The target was a Rieske domain-containing protein from Flavobacteriaceae.

Target sequence: MERKEFLRTLGAGAAFAVAFPCVQGCTKGPGLETEPVPTGVDFTIDLSGPDGDALSGNGDFIIRNYVVIARNLAGDFVAASQVCSHQQTPEVRFVESQGGIFQCATHGSQFAQDGTPLNSVTSNPLKIFQTALNGDQLRVFE

Starting minibinder: QSIEERQAAEFSAMAKRIAKEATLEELYRERDELLAMVMNSSLSNRRKIEFHYWIEARYRKRLRELRAAY

Predicted complex (target, then binder):
């Protein structure tokens, strides 16, 4: 794509708002879009490529296969279900507040890095996955 | 290679170039341009969400680098 053509599509900012309503926080309506909590998780992230760049700073995270994979504020890798334990919306992300927590955008559920609920939105722990780093290969599994 | 896989590779290459070349103002502009391209692509909604967060992570990385120069 030519840079000039790409600049002409900048006026499509409204298209981003329409195309990403769930990224900014899903609606609170009765028709919540839900997903099953991921099970049988075992995959590897290649940190020598673009995913490594995306995880290079403390507090960075990516989403893969309904799993949030984050480098926490201590520089260690942690992984959690993107599907919230409250009402099963796939809106969990990693945020730097409170020393680094998992937070769901739907109703604001907050979880410690071990999955323990931090606020009263839900008492159900968030599912946490194991990580193992071997060279540039980050295994995420249960 | 599927159309989705080729588009994903193209978006990754563009994001890598942005991280190397952008001033702060260019970084904001090119992030929004790349997000627009992802949203207009044939990627599944799941993959579009994954790329959104990935692009945001690269943008924050580059922003930290630019701020450290001051």
């Amino acid at each position: 794509m030519e840079r000039k053509e790409f600049l002409r599509t900048l006026g499509a900012g409204a298209a981003f708002a329409v195309a990403f309503p769930c990224v900014q926080g899903c609606t609170k309506g009765p028709g919540l879009e839900t997903e099953p909590v991921p099970t049988g998780v075992d995959f590897t992230i290649d940190l020598s490529g673009p995913d490594g760049d995306a995880l290079s700073g403390n507090g960075d995270f990516i989403i893969r296969n309904y799993v949030v994979i984050a480098r926490n504020l201590a520089g260690d890798f942690v992984a959690a279900s993107q599907v919230c334990s409250h009402q099963q919306t796939p809106e969990v992300r990693f945020v730097e507040s409170q020393g680094g927590i998992f937070q769901c955008a739907t109703h604001g559920s907050q979880f410690a890095q071990d999955g323990t609920p931090l606020n009263s939105v839900t008492s159900n722990p968030l599912k946490i996955f194991q990580t193992a780093l071997n060279g540039d290969q980050l295994r995420v599994f249960e | 290679q599927s159309i989705e896989e080729r588009q994903a590779a193209e978006f990754s290459a563009m994001a890598k170039r942005i991280a190397k070349e952008a001033t702060l103002e260019e970084l904001y502009r090119e992030r929004d341009e790349l997000l627009a391209m992802v949203m207009n692509s044939s990627l599944s909604n799941r993959r579009k969400i994954e790329f959104h967060y990935w692009i945001e992570a690269r943008y924050r990385k580059r922003l930290r680098e630019l701020r450290a120069a001051y």

All structures and binding effects here are computed estimates that would need confirming by experiment.

## Variant 1: R46Q

With R46Q in helix 3, predicted binding was greatly enhanced. The starting binder had no reliable placement, whereas Gln46 lay against target Tyr66 and hydrogen-bonded to target Gln82. A shorter, neutral amide probably suited these loops better than arginine. This variant became the parent sequence.

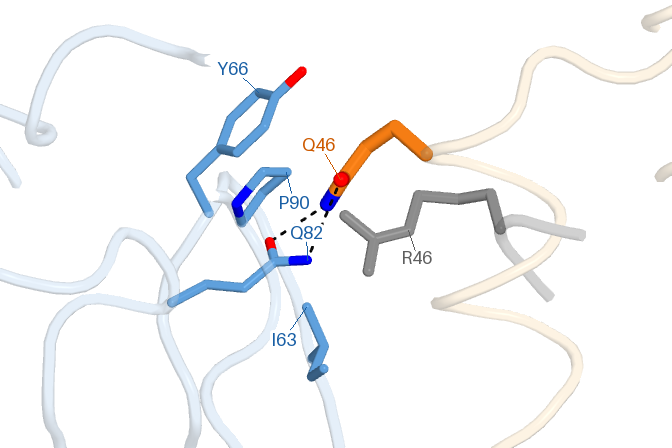
R46Q near target Tyr66 and Gln82, with the old side chain gray, the new one orange and target residues blue. Only one of the repeated predictions is pictured each time, with dashes for its possible hydrogen bonds; the description keeps to bonds found in a majority of the models.

## Variant 2: R31W/E50T

The R31W/E50T pair sharply reduced modelled affinity and was dropped. Arg31 in helix 2 had only grazed target Leu10, while Glu50 in helix 3 had rested on target Ile63. No convincing complex remained. Threonine's shorter reach and poorer helix propensity may have mattered, but neither substitution was isolated.

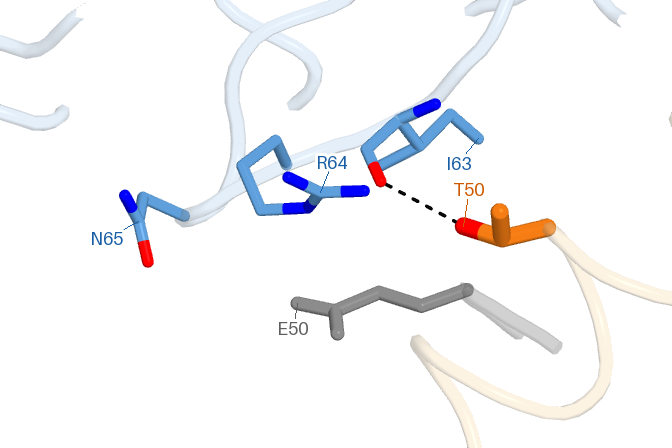
E50T beside target Ile63, Arg64 and Asn65.

## Variant 3: Y70Q

Y70Q left the binder's predicted hold about as it was. The binder shifted, but neither tyrosine nor glutamine at its C-terminal tail touched the target consistently. The parent sequence was kept.

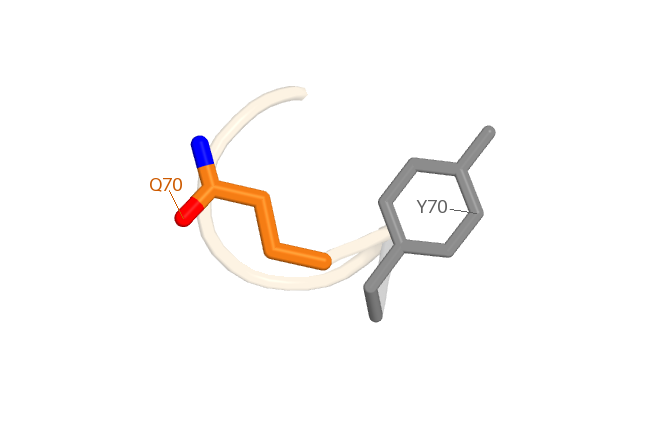
Y70Q, with the old binder superposed on the new pose and no target residue close enough to draw.

## Variant 4: E50V/Y53M

As a result of E50V/Y53M in helix 3, computed affinity fell steeply. Both original residues had contacted target Ile63, and Tyr53 had also met target Phe61 and hydrogen-bonded to target Arg93. The variant lacked a dependable binding mode and was discarded. Losing the ring and hydroxyl was a plausible cause, as was putting a β-branched valine in the helix.

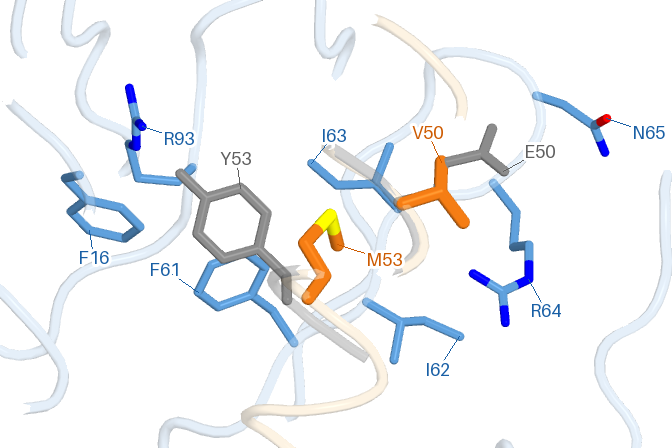
E50V/Y53M superposed on the earlier pose, near target Phe61, Ile63 and Arg93.

## Variant 5: N45Y/A57G

With N45Y/A57G in helix 3, predicted binding was enhanced, and both were carried forward. Asn45 had skimmed target Gln24 and Glu33, whereas Tyr45 engaged target Phe20, Cys22 and Glu91, hydrogen-bonding to the last. Gly57 gave up most of alanine's contact with target Ala54. As the binder resettled, Tyr53 gained packing against target Arg93, and Trp54 a hydrogen bond to the target's Pro50 backbone. The added ring, a closer helix approach, or both could have helped.

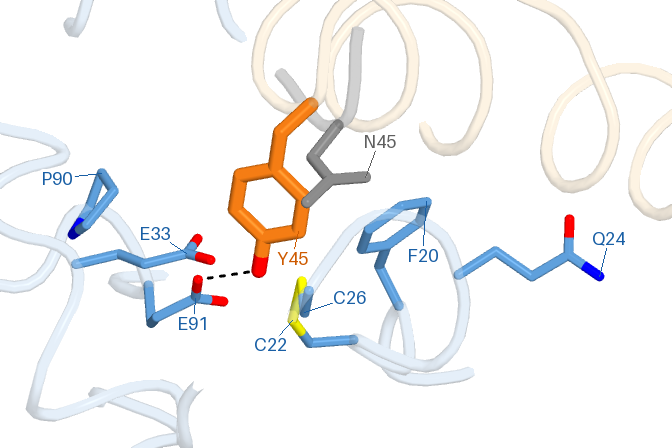
N45Y among target Phe20, Cys22 and Glu91.

## Variant 6: K16D

The K16D substitution in helix 1 enhanced modelled affinity and joined the parent sequence. Lys16 had leaned on target Pro50, but Asp16 made no lasting contact. Binder Arg58 lost its bonds to target Pro50 and Asp53, while Leu35 reached target Val18, and His52 engaged target Ala19 and the Phe20 backbone. The benefit therefore seemed indirect.

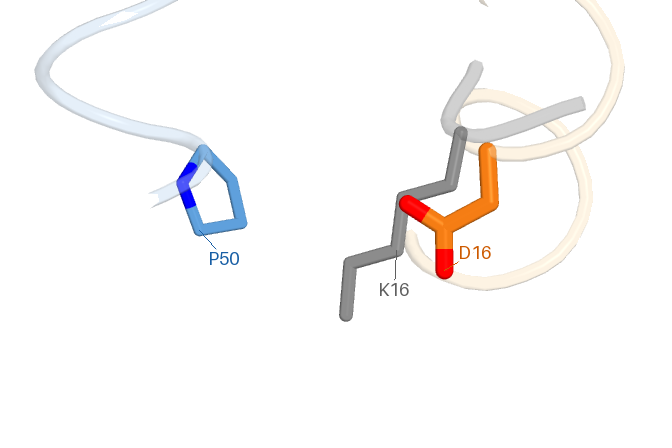
K16D beside target Pro50.

## Variant 7: G57V

G57V in helix 3 left the predicted hold far looser than that of the parent sequence. Gly57 had lightly touched target Asp53 and Ala54, and with valine the binder could not be placed reliably. A branched side chain probably crowded that target helix, so glycine stayed.

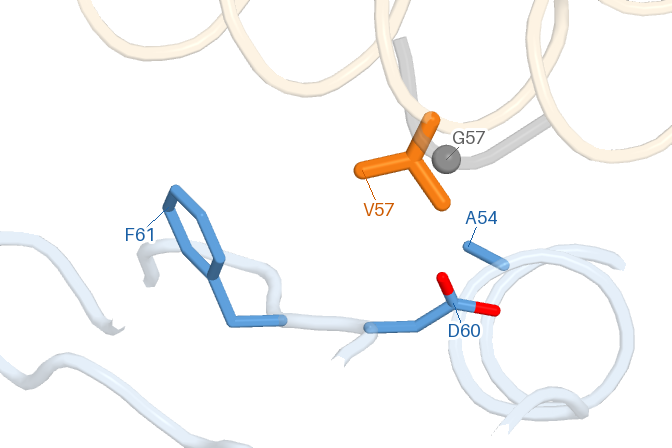
G57V near target Ala54, Asp60 and Phe61.

## Variant 8: G57S/L63F

As a result of G57S/L63F in helix 3, computed affinity decreased greatly. Unlike glycine, Ser57 hydrogen-bonded to the target backbone at Ala54 and Phe61, but Phe63 lost leucine's contact with target Ala15. Binder Leu35 and His52 also lost their packing against target Val18, as did Met39 against target Pro21. The new bonds apparently could not compensate, and neither substitution was kept.

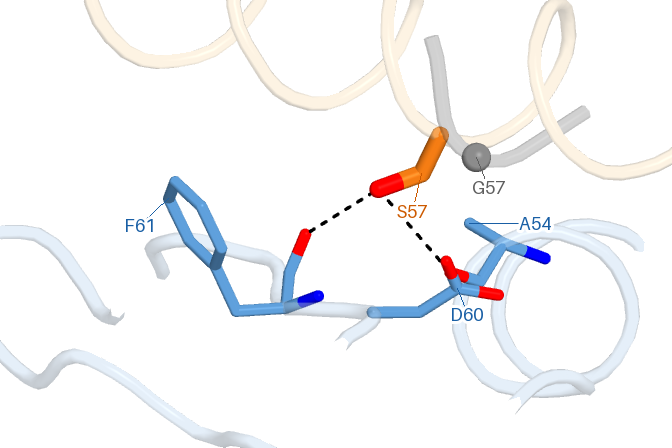
G57S near target Ala54, Asp60 and Phe61.

## Variant 9: I49W/K61N

With I49W/K61N in helix 3, predicted binding was much reduced, and the pair was dropped. Ile49 had nestled against target Phe20, while tryptophan, perhaps too bulky, found no stable partner. Asn61 hydrogen-bonded to target Ser56 but forfeited lysine's salt bridge to target Asp53. The binder moved, shedding further packing on target Val18 and Phe20. Either substitution could have been responsible.

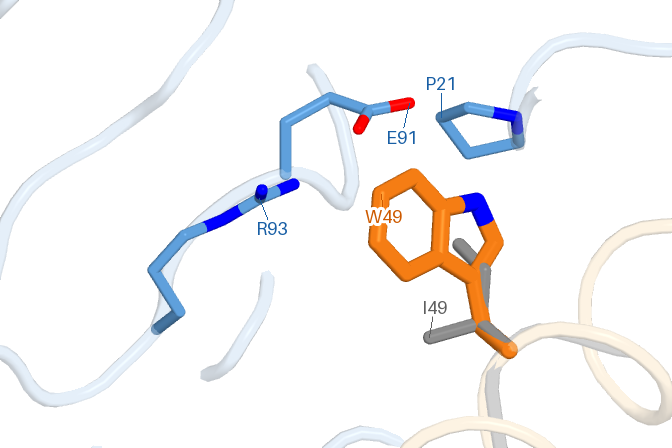
I49W near target Pro21, Glu91 and Arg93, with the old binder superposed on the new pose.

## Variant 10: R31W/Q46I

The R31W/Q46I pair was roughly neutral for modelled affinity and was not adopted. Trp31, like arginine, only brushed target Phe16. Ile46 lost the hydrogen bond to target Gln82 but contacted target Glu35, Tyr66 and Pro90, perhaps offsetting packing lost as the binder shifted. Tolerance of Trp31 here cast suspicion on E50T in variant 2, though the parent sequence differed.

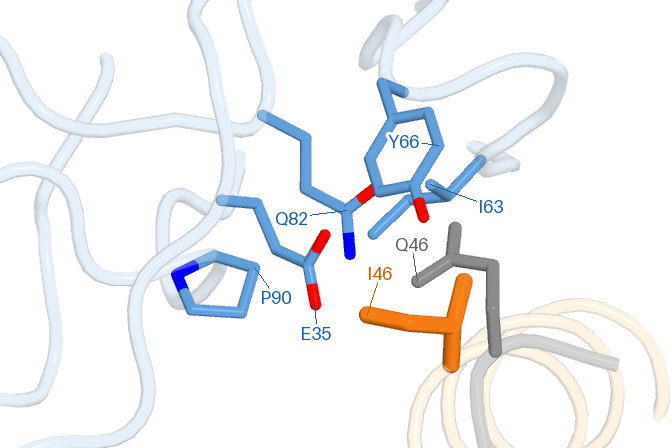
Q46I among target Glu35, Tyr66, Gln82 and Pro90.

## Variant 11: Y53R/R58D

Y53R/R58D in helix 3 left the expected hold far looser and was discarded. Tyr53 had fitted among target Phe20, Phe61 and Arg93, and Arg58 had lain across target Pro50 and Ala54. No credible pose survived. Repulsion may have contributed at either site, with Arg53 near target Arg93 and Asp58 near an acidic target helix.

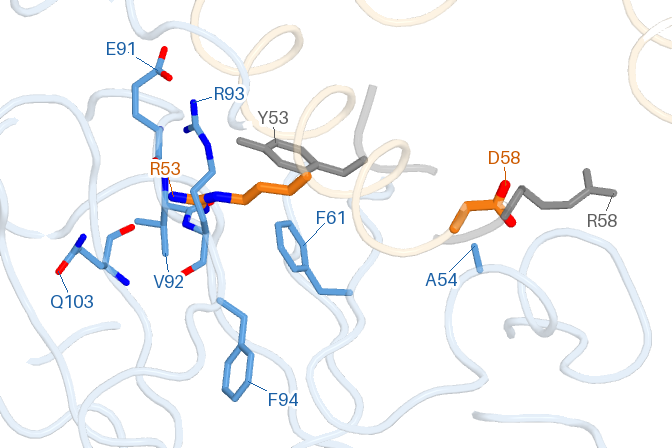
Y53R/R58D superposed on the earlier pose, near target Ala54, Phe61 and Arg93.

## Variant 12: Y28E/R67L

As a result of Y28E/R67L, predicted affinity increased, and both entered the parent sequence. In helix 2, Tyr28 had contacted target Phe6, whereas Glu28 formed a salt bridge with target Arg3 and met target Phe16. In helix 3, Arg67 had skirted target Gly13 to Ala15, whereas Leu67 settled on target Leu7 and Arg8, its backbone hydrogen-bonding to the latter. Binder Leu24, Tyr59 and Leu63 also gained packing. Both substitutions made the binder less positive, which plausibly suited the target's basic N-terminal helix.

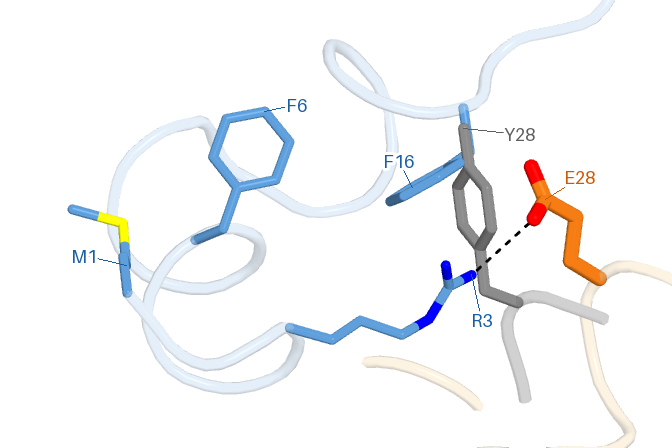
Y28E near target Arg3, Phe6 and Phe16.

## Variant 13: Q46L/G57I

With Q46L/G57I in helix 3, computed binding was greatly reduced, and neither was retained. Leu46 contacted target Asn65 and Tyr66 without glutamine's bond to target Gln82, while Ile57 pressed on target Ala54 and Ile62. The binder shifted, and helix 2 lost contacts with target Lys4 and Phe16. Given G57V, bulk at position 57 was the likelier cause.

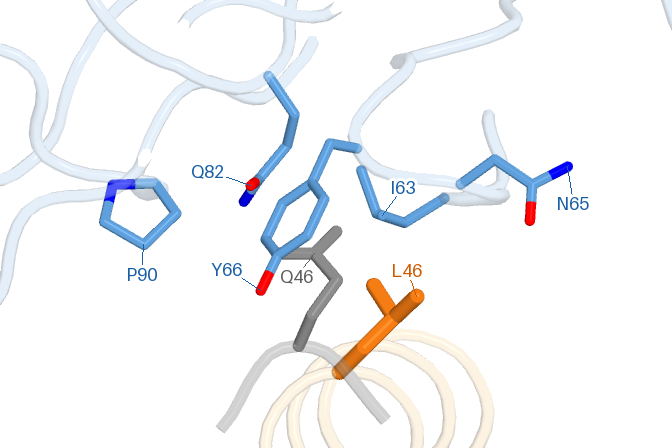
Q46L beside target Asn65, Tyr66 and Gln82.

## Variant 14: L67F

The L67F substitution, late in helix 3, was about neutral for predicted affinity. Phe67 kept the contact with target Leu7 but not with target Arg8, and binder Glu28 lost its salt bridge. Either hydrophobic side chain seemed adequate, and leucine stayed.

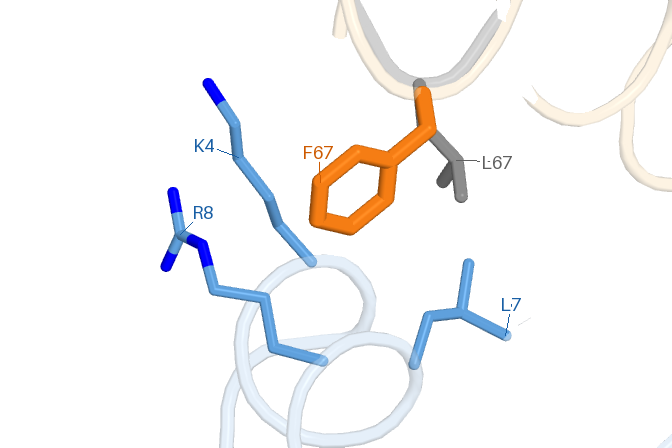
L67F near target Lys4, Leu7 and Arg8.

## Variant 15: Y70K

Y70K left the modelled hold essentially unchanged and was not kept. The terminal tyrosine had rested on target Lys4 and Arg8, while lysine found no steady partner. Binder Leu24 and Glu28 also lost interactions, so the contacts did not explain the absence of a penalty.

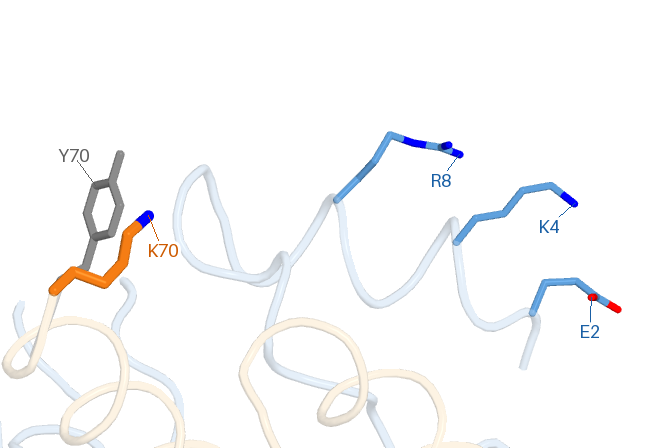
Y70K near target Glu2, Lys4 and Arg8.

## Variant 16: Y70D

After Y70D, computed affinity held about level. Asp70 gave up tyrosine's contact with target Lys4 but formed a salt bridge with target Arg8. An ion pair at a presumably mobile terminus may have been worth little, and the parent sequence stood.

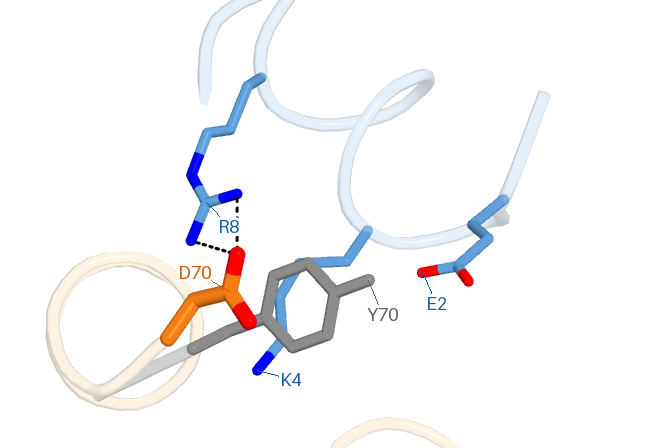
Y70D near target Glu2, Lys4 and Arg8.

## Variant 17: E56Q

With E56Q in helix 3, predicted binding was maintained. Gln56 lost contact with target Ala17 but, like glutamate, lay against target Val18 and hydrogen-bonded to its backbone. The charge thus appeared dispensable, though the substitution was not carried forward.

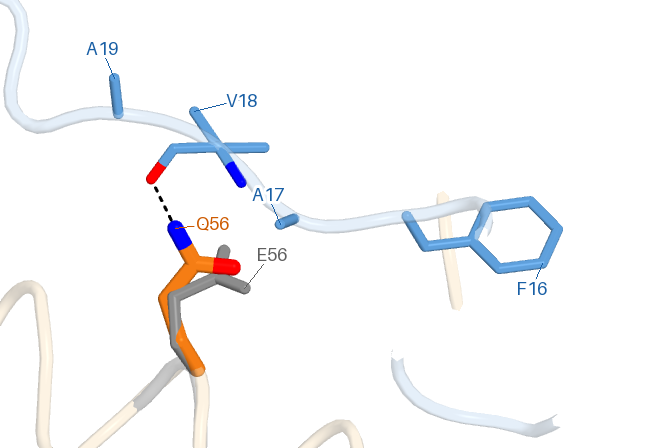
E56Q beside target Ala17 and Val18.

## What the predictions favored

The best design was variant 12, carrying K16D/Y28E/N45Y/R46Q/A57G/R67L, and it was predicted to bind far better than the start.

Final sequence: QSIEERQAAEFSAMADRIAKEATLEELERERDELLAMVMNSSLSYQRKIEFHYWIEGRYRKRLRELLAAY

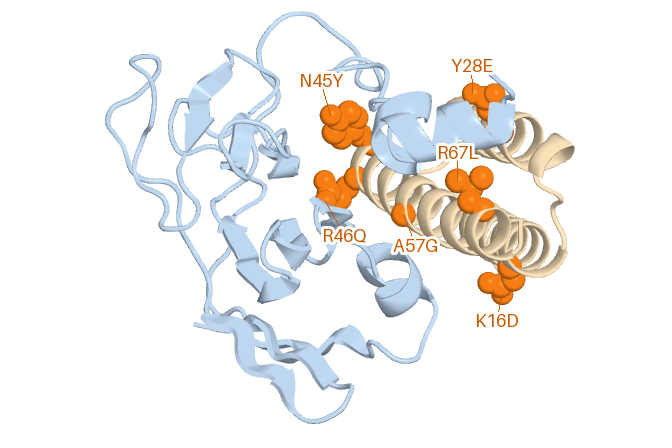
The final complex, with the target pale blue, the binder pale orange and side chains that differ from the start as orange spheres.

The predictions favored an interface carried by helix 3, with helix 2 in support. Hydrophobic and aromatic binder residues (Leu35, Met39, Tyr45, Ile49, His52 and Tyr53) covered the target loop from Val18 to Pro21, and the two tyrosines added hydrogen bonds to target Glu91 and Arg93. Position 46 favored a neutral residue such as glutamine against target Tyr66. Binder Trp54 and Arg58 lay on the target helix beginning at Pro50, beside a position 57 best kept very small.

Charge was best matched locally, with binder Arg60, Lys61 and Arg64 facing target Asp53 and Asp60, and an acidic residue at 28 together with a hydrophobic one at 67 facing the basic N-terminal helix. Aspartate was preferred to lysine at binder position 16, while 56 accepted an amide and 70 was permissive.

The models argued most directly against arginine at 46 and valine at 57. Replacing Ile49, Glu50, Tyr53, Arg58, Lys61 or Leu63 also looked risky, although each was changed only alongside another residue.